# Reading an antibody interface on a DUF1871 protein

A tyrosine sits in a loop of our target, a DUF1871 domain-containing protein from Paenibacillus, with hydrophobic and charged residues nearby. The binder is an antibody Fv. All structures and binding outcomes here are predictions from modelling, not measurements.

Target: MDKNLNEIKEIINEWNPIKIEPLLDDEYTVEVQLINDYLQKHEDITFSDLGEKINDIFDNKFKGYFIKTEESFYIAKKILKTK

Starting design: VH: QVQLQESGPGLVKPSETLSLTCTVSGGSINSGRYIWGWIRQPPGKGLEWIGSIFNNERINYNPSLKSRVTISVDTSKNQFSLKMNSMTAADTAVYYCARWILDDPGSDSPHPTEYIDYWGQGTLVTVSS VL: QSALTQPPSVSGAPGQRVAISCTGSSANIGAGYEVHWYQQLPRTAPKLLIYGANQRPSGVPDRFSGSQSGTSASLVITGLQPEDEADYFCQSRDDSGAYVVFGTGTKVTVL

Co-folded model of the target and the binder:
Amino acid sequence: MDKNLNEIKEIINEWNPIKIEPLLDDEYTVEVQLINDYLQKHEDITFSDLGEKINDIFDNKFKGYFIKTEESFYIAKKILKTK
Amino acid sequence: QVQLQESGPGLVKPSETLSLTCTVSGGSINSGRYIWGWIRQPPGKGLEWIGSIFNNERINYNPSLKSRVTISVDTSKNQFSLKMNSMTAADTAVYYCARWILDDPGSDSPHPTEYIDYWGQGTLVTVSS
Amino acid sequence: QSALTQPPSVSGAPGQRVAISCTGSSANIGAGYEVHWYQQLPRTAPKLLIYGANQRPSGVPDRFSGSQSGTSASLVITGLQPEDEADYFCQSRDDSGAYVVFGTGTKVTVL
Repeated sequence: MDKNLNEIKEIINEWNPIKIEPLLDDEYTVEVQLINDYLQKHEDITFSDLGEKINDIFDNKFKGYFIKTEESFYIAKKILKTK
Repeated sequence: QVQLQESGPGLVKPSETLSLTCTVSGGSINSGRYIWGWIRQPPGKGLEWIGSIFNNERINYNPSLKSRVTISVDTSKNQFSLKMNSMTAADTAVYYCARWILDDPGSDSPHPTEYIDYWGQGTLVTVSS
Repeated sequence: QSALTQPPSVSGAPGQRVAISCTGSSANIGAGYEVHWYQQLPRTAPKLLIYGANQRPSGVPDRFSGSQSGTSASLVITGLQPEDEADYFCQSRDDSGAYVVFGTGTKVTVL
């Protein structure tokens, strides 16, 4: 079991950028997997690069509902700390 | 049971502003899974989306109508509203309020599933001098 | 923004099969947006018939089925009944994700 994947899920679900209520535990499963896959390919990633990727992932999935935000860079810092 | 009910004038003079309200009962407009919006249908013709609002924050309008349409929410009354300026005879239609559900089932679909699960009964608005 | 194209009308005798096409483009259905279908009986509001391309909500008979491939979708009614005489609209979204797009509508006539 990938411990980092579960930690990313917890961070993303707590953030809940679309503000879905009630939030299902698996609501962001695809987005979490995409973030994890990106981290696996980029060992020297900065929080700036990861934050931009997080914004792109959510903007692409939730066009019309998600607005790219500086919160994603804070979320990226949280995720990189779990590594 | 969620119900949507349109209210407002049935007759509007040319160049005036249409104001419609949708009252939601049996559920909260503050629920964060639903999108609330307006659709119109000219007599004998098809459906045209006017605009919608998600989470009292994300408003989207039909580009062809955007310059004269405003959608707003009154959470204290559990209502959302449509205001459409500069009405003409071409705006004569049945106006529906509607609720979309934003359903993201965890599938490999590239986008969330978003469909209308409740429609109001519709109200005819005639634009006539 | 572009509408989804449907035939203006289709007809069939009771018990027959009819199909309604919903033709879009890479700017909507082809961008991966699912197609939903609504039935509008005479002088009533539309109601949900099919969602997510092929899912039937509770209460919709299994003689209604939907499919989607590429830039198009299809609604099929088998065992056509007199009460199926109605207008049918498909619905998707454009590739910006912000705009709802309806089909032009199809009148089904039961002969």

Numbering runs sequentially along each chain. Binder residues carry VH or VL, and unlabelled residues are the target's. Each round alters the baseline, the best design so far.

## Round 1

Q: Does VH S31→H/E57→M/H111→D damage the interface?

A: Yes, predicted binding suffers greatly, and the baseline stands. VH E57, in CDR-H2, forms a salt bridge with K19 that neutral methionine cannot make. The other two positions only graze the target. The variant has no reliable pose, so the lost bridge is just a suspect.

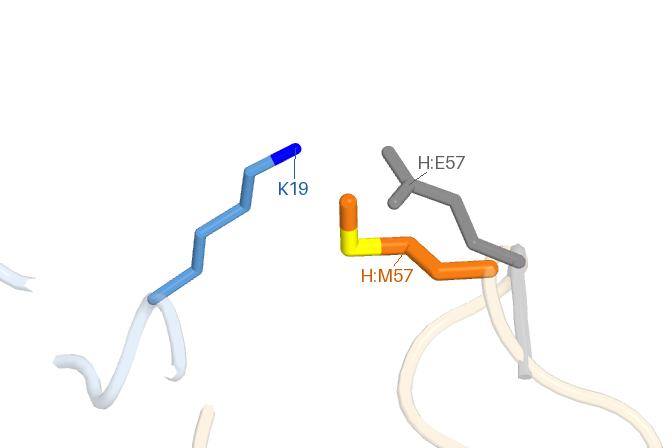
VH E57→M near K19, laid onto the earlier pose, with the old side chain gray, the new one orange and target residues blue. Dashes in these pictures mark polar contacts in a single prediction; a bond that most other predictions lack is treated as absent in the text.

## Round 2

Q: Is binding lost with VH G32→E/R58→E/L102→I?

A: Yes, computed binding declines sharply, with no dependable pose. VH R58 lies against Y65 and I67 and hydrogen-bonds to the Y65 backbone, a bond glutamate is ill suited to donate. Replacing VH G32 may also crowd the K19–E21 stretch. The baseline stays.

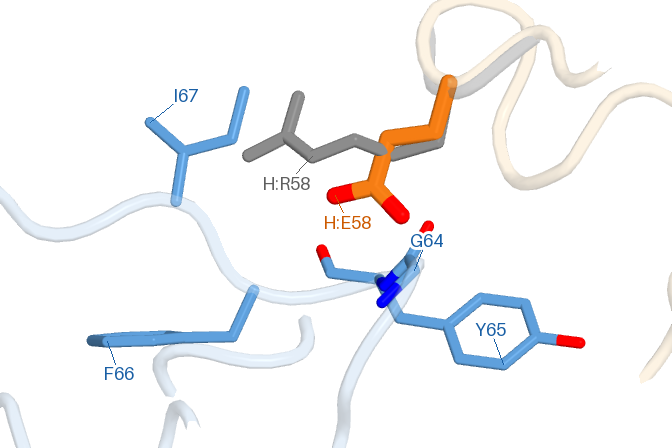
VH R58→E, laid onto the earlier pose, near G64, Y65 and I67.

## Round 3

Q: What should we expect VH D104→S/P105→K/T113→L to do to binding?

A: Probably strengthen it, so this becomes the baseline. In CDR-H3, VH D104 pairs with K61 but sits near the like charges of E27 and E31. Serine gives up that pair and hydrogen-bonds to E27. VH K105 adds a salt bridge with D26, where proline had no steady contact, while VH L113 makes none. A better charge match plausibly outweighs the losses, including VL R93's bond to Y65.

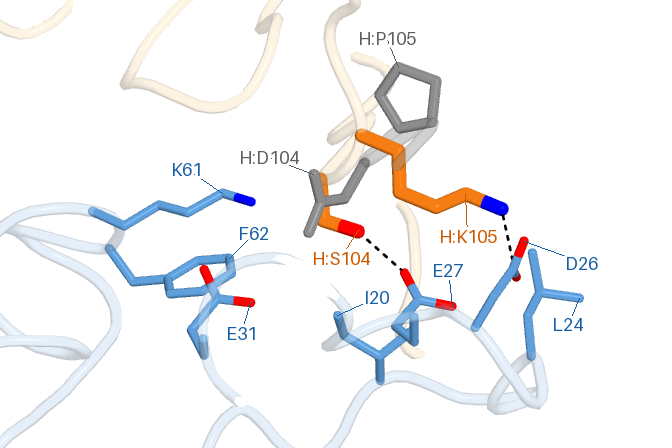
VH D104→S/P105→K with D26, E27, E31 and K61.

## Round 4

Q: True or false: VH R33→K/F54→V with VL Y99→D would favor binding.

A: False; it is predicted to disfavor binding strongly, and no credible pose emerges. In CDR-H1, VH R33 bonds to both E27 and the P22 backbone, which lysine may struggle to span. Valine offers less surface than VH F54 to I18 and Y65, and aspartate removes the VL Y99 ring from G64. We keep the baseline.

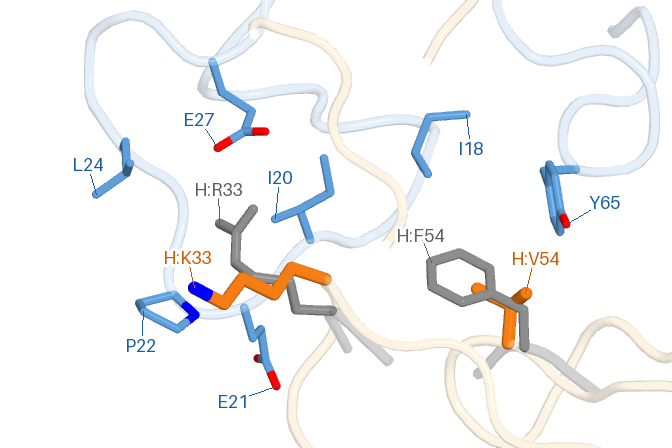
VH R33→K/F54→V with I18, P22, E27 and Y65.

## Round 5

Q: Does VH S31→R/F54→V with VL R93→T weaken binding?

A: Yes, greatly in the model, again without a trustworthy pose. Threonine is probably too short to keep VL R93's bond to the K63 backbone. VH F54→V recurs, suggesting that I18 and Y65 need the aromatic ring, though it is never tested alone. The baseline holds.

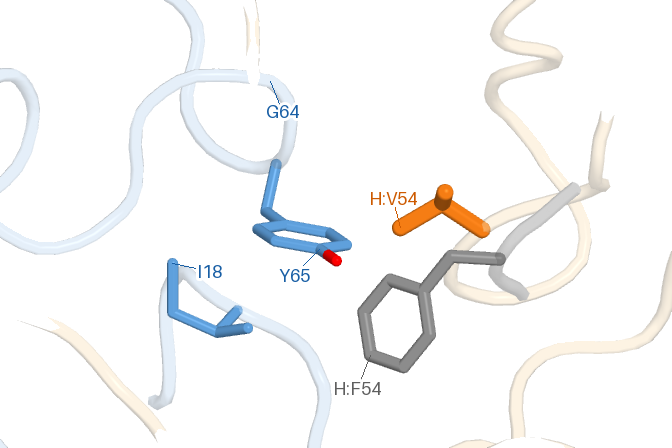
VH F54→V with I18, G64 and Y65.

## Round 6

Q: Does VL R93→K give the target a stronger partner?

A: Yes, a stronger one by prediction, and we carry it forward. This CDR-L3 lysine keeps the bond to the K63 backbone and adds one to Y65. VH R33 settles against I20, E21 and P22, while VL Y99 leaves G64. The gain belongs to this lone substitution, perhaps because a slimmer cationic tip fits the loop better.

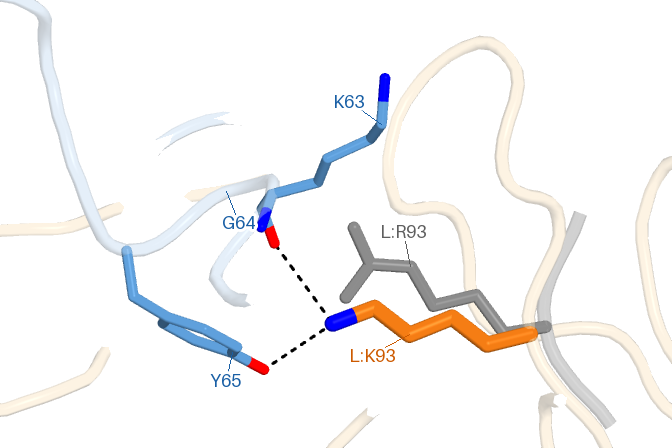
VL R93→K with K63, G64 and Y65.

## Round 7

Q: Does VH N60→H/P112→A with VL E34→A damage the interface?

A: No, it likely benefits binding, and becomes the baseline. VH H60 keeps asparagine's bond to the G64 backbone and adds contact with Y65. VH A112 has the backbone NH that proline lacks, and now bonds backbone to backbone with K61. VL position 34 has no steady contact either way. VH R33 loses its recent packing, and no substitution can take sole credit.

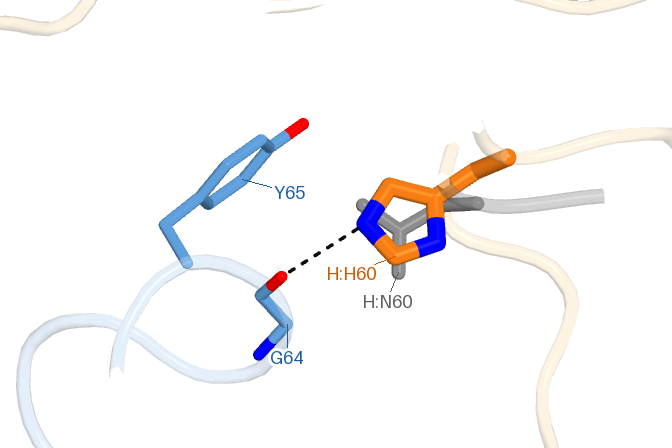
VH N60→H with G64 and Y65.

## Round 8

Q: Is binding lost with VH H60→N/K105→P and VL Y99→R?

A: Yes, modelled binding declines, so the baseline remains. The VH reversions give up histidine's packing against G64 and Y65 and lysine's salt bridge with D26. VL Y99, by now resting on K63 and G64, becomes an arginine with no lasting contact. Each loss could contribute.

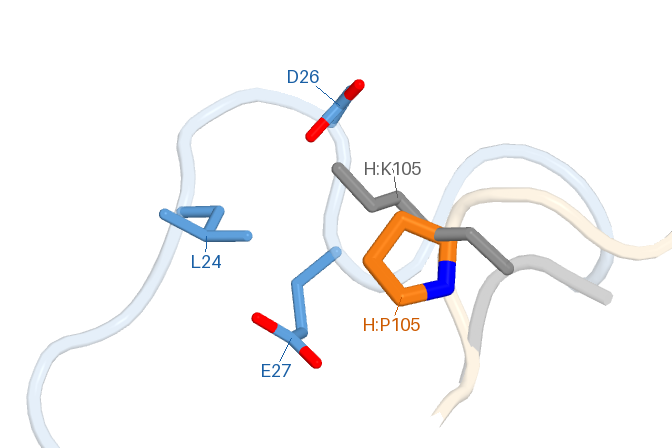
VH K105→P with L24, D26 and E27.

## Round 9

Q: What would VH G32→S/L102→W/S104→T do to binding strength?

A: Probably weaken it a great deal, leaving the baseline in place. VH S32 reaches the K19 backbone, and VH W102 extends from F62 to I18 and Y65. VH T104 keeps one bond to E27 but loses the one to its backbone. Meanwhile VH F54 leaves I18, and VH N55 and VH E57 release K19. The added bulk may displace CDR-H2.

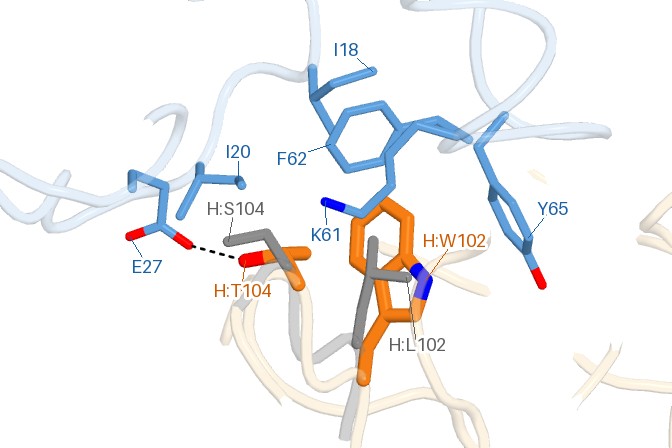
VH L102→W/S104→T with I18, E27, F62 and Y65.

## Round 10

Q: True or false: VH S104→W would favor binding.

A: False; the model says it disfavors binding, and serine stays. Tryptophan spreads over I20, E27, K61 and F62 but loses the hydrogen bond to the E27 side chain. VH G32 also loses its backbone bond with E21, and VH A112 leaves F62. Despite gains elsewhere, a large ring seems to fit less well than a small hydroxyl.

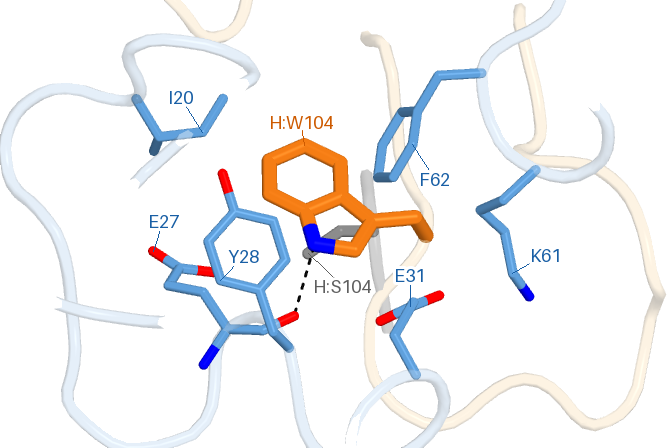
VH S104→W with I20, E27, K61 and F62.

## Round 11

Q: Does VH H60→Y/P110→L with VL K93→N weaken binding?

A: Yes, the prediction is weaker, and the baseline stands. VH Y60 still bonds to G64 and touches Y65, but no longer lies snugly on G64. VH position 110 stays peripheral. The shorter VL N93 loses lysine's hold on K63, a plausible cost that new backbone bonds from VH R58 apparently cannot repay.

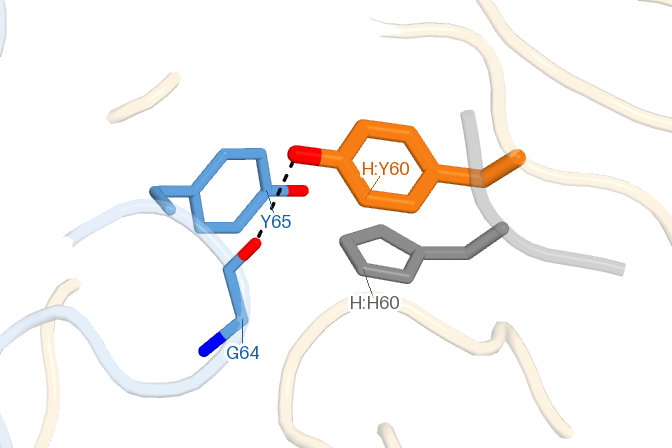
VH H60→Y with G64 and Y65.

## Round 12

Q: Does VH L102→Y give the target a stronger partner?

A: No, a weaker one in the model, so leucine stays. Tyrosine keeps the F62 contact and adds Y65, yet VL K93 loses its bond to the K63 backbone. The larger ring may nudge that loop, although the contacts do not fully explain the result.

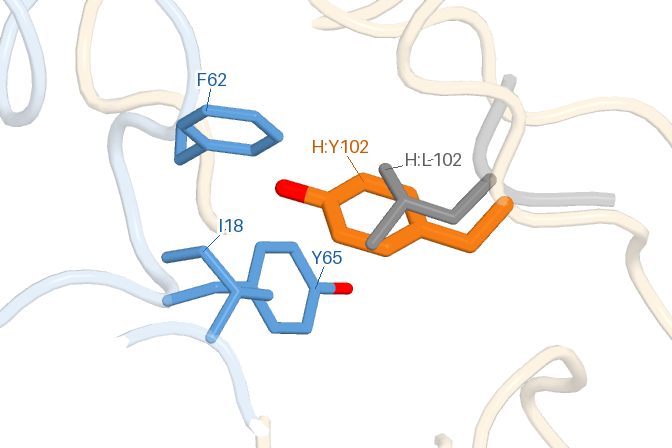
VH L102→Y with I18, F62 and Y65.

## Round 13

Q: Does VH N55→E/P110→T with VL K93→D damage the interface?

A: Yes, binding likely suffers badly, and we retain the baseline. VH N55 hydrogen-bonds to the K19 backbone, whereas glutamate merely brushes it. VL D93 loses K63, and VH T110 remains marginal. Both acids replace hydrogen-bond donors, and carboxylates cannot donate to backbone carbonyls, which may explain the drop.

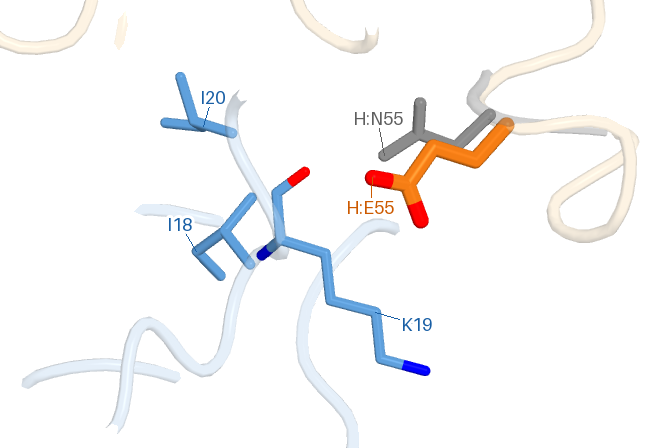
VH N55→E with I18, K19 and I20.

## Round 14

Q: Is binding lost with VH S52→V/S104→E/P110→E?

A: Yes, predicted binding falls steeply, so the baseline holds. VH E104 trades serine's bonds to E27 for negative charge near E27 and E31, and repulsion is a likely cause. VH E110 gains bonds to N60 and K61, but VH G32 and VH N55 lose theirs to E21 and K19. VH position 52 only skims Y65 either way.

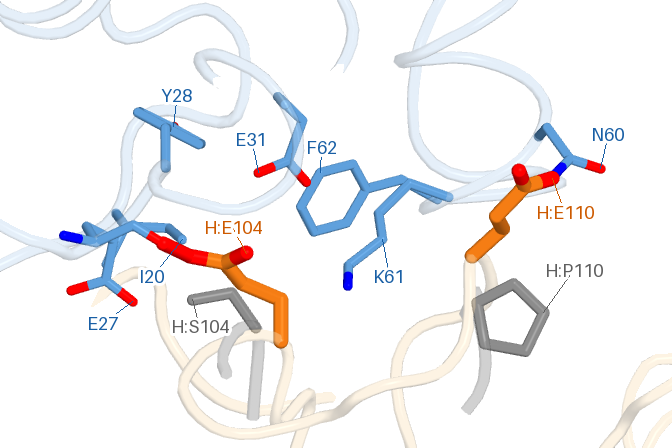
VH S104→E/P110→E with E27, E31, N60 and K61.

## Round 15

Q: What should VH K105→R with VL Y33→V/Y99→R do to binding?

A: Probably weaken it, so the baseline stays. VH R105 keeps the D26 salt bridge and adds contact with L24. VL V33 loses a faint touch on K63, and VL R99 again abandons K63 and G64. That points toward the light chain, perhaps because arginine is unwelcome beside positive K63.

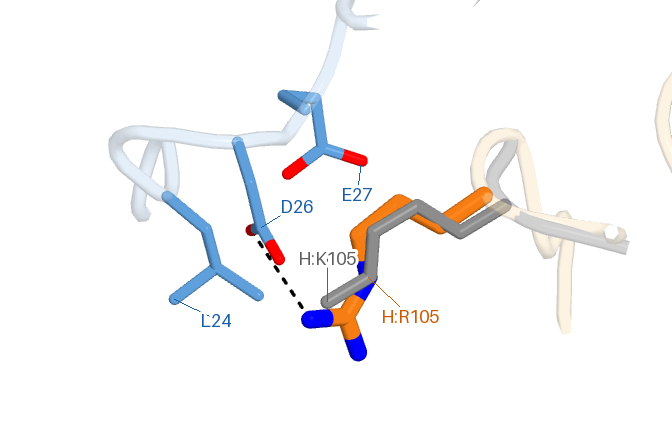
VH K105→R with L24, D26 and E27.

## Round 16

Q: True or false: VH R33→T/I35→E/E57→P would favor binding.

A: False; it is expected to disfavor binding heavily, and the baseline remains. VH T33 touches I20 but loses arginine's bonds to P22 and E27, and VH P57 drops the K19 salt bridge. VH E35 adds a hydrogen bond to Y65, though placing charge where isoleucine sat may be costly. VH N55 and VL K93 also lose their backbone bonds.

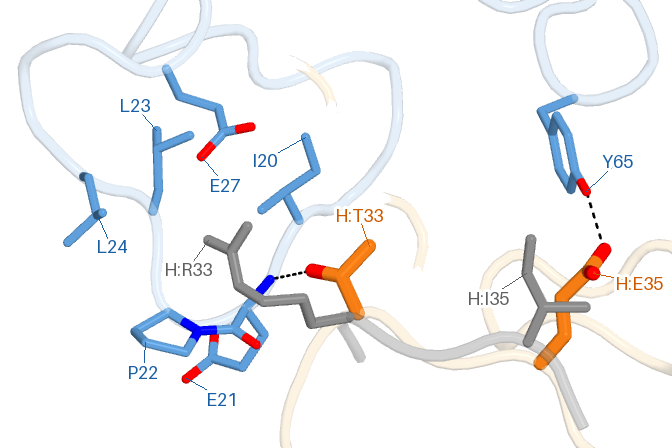
VH R33→T/I35→E with I20, P22, E27 and Y65.

## Round 17

Q: Does VH E57→W/S104→W/H111→Q weaken binding?

A: Yes, by prediction it does, and the baseline stands. VH W57 swaps the K19 salt bridge for contact with I18 and K19, while VH F54 leaves I18. VH W104 again loses the bond to the E27 side chain, and VH Q111 touches N60 without histidine's backbone bond. Broader contact seems a poor trade for these polar pairings.

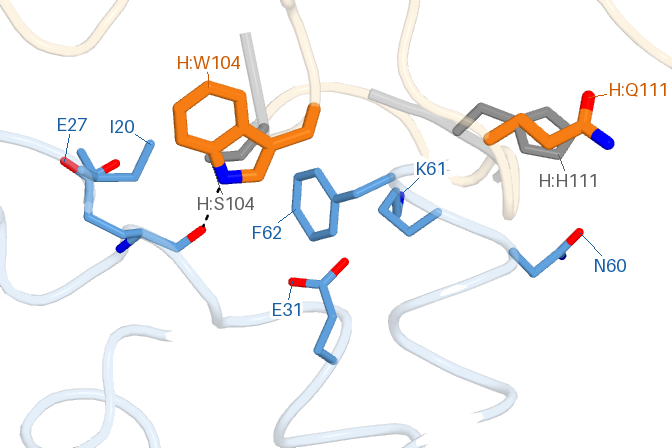
VH S104→W/H111→Q with I20, E27, N60 and K61.

## What the target wants

The best design comes from round 7 and is predicted to bind far better than the start, with a confidently modelled interface. It carries VH N60→H/D104→S/P105→K/P112→A/T113→L and VL E34→A/R93→K.

Final design: VH: QVQLQESGPGLVKPSETLSLTCTVSGGSINSGRYIWGWIRQPPGKGLEWIGSIFNNERIHYNPSLKSRVTISVDTSKNQFSLKMNSMTAADTAVYYCARWILDSKGSDSPHALEYIDYWGQGTLVTVSS VL: QSALTQPPSVSGAPGQRVAISCTGSSANIGAGYAVHWYQQLPRTAPKLLIYGANQRPSGVPDRFSGSQSGTSASLVITGLQPEDEADYFCQSKDDSGAYVVFGTGTKVTVL

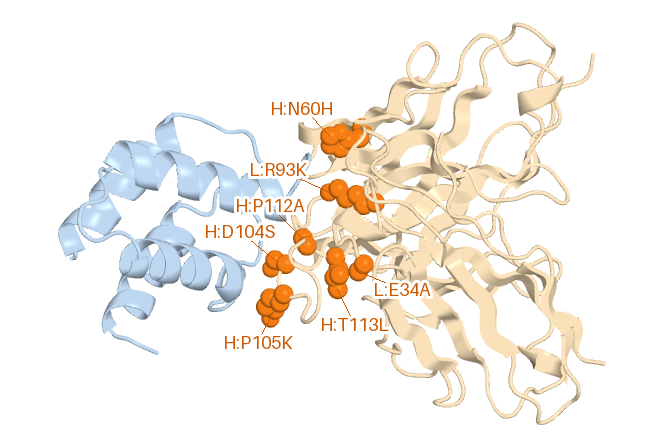
The final complex, target pale blue and binder pale orange, with side chains that differ from the start as orange spheres.

The predictions favor surrounding Y65 with hydrophobic VH I35, aromatic VH F54 and VH H60, and the long side chain of VH R58. Near D26 and E27, they favor positive VH R33 and VH K105 with a small, neutral hydroxyl at VH 104. K19 pairs with acidic VH E57, and F62 with nonpolar VH L102 and VH A112.

Target backbone matters too: VH G32 bonds to E21, VH N55 to K19, VH H111 to N60, VH A112 to K61 and VL K93 to K63, with the VL Y99 ring alongside.

Single substitutions support lysine over arginine at VL 93, and argue against tyrosine at VH 102 and tryptophan at VH 104. More tentatively, the combined rounds suggest avoiding acids near E27 and E31, shrinking VH F54, or replacing backbone-binding donors with carboxylates.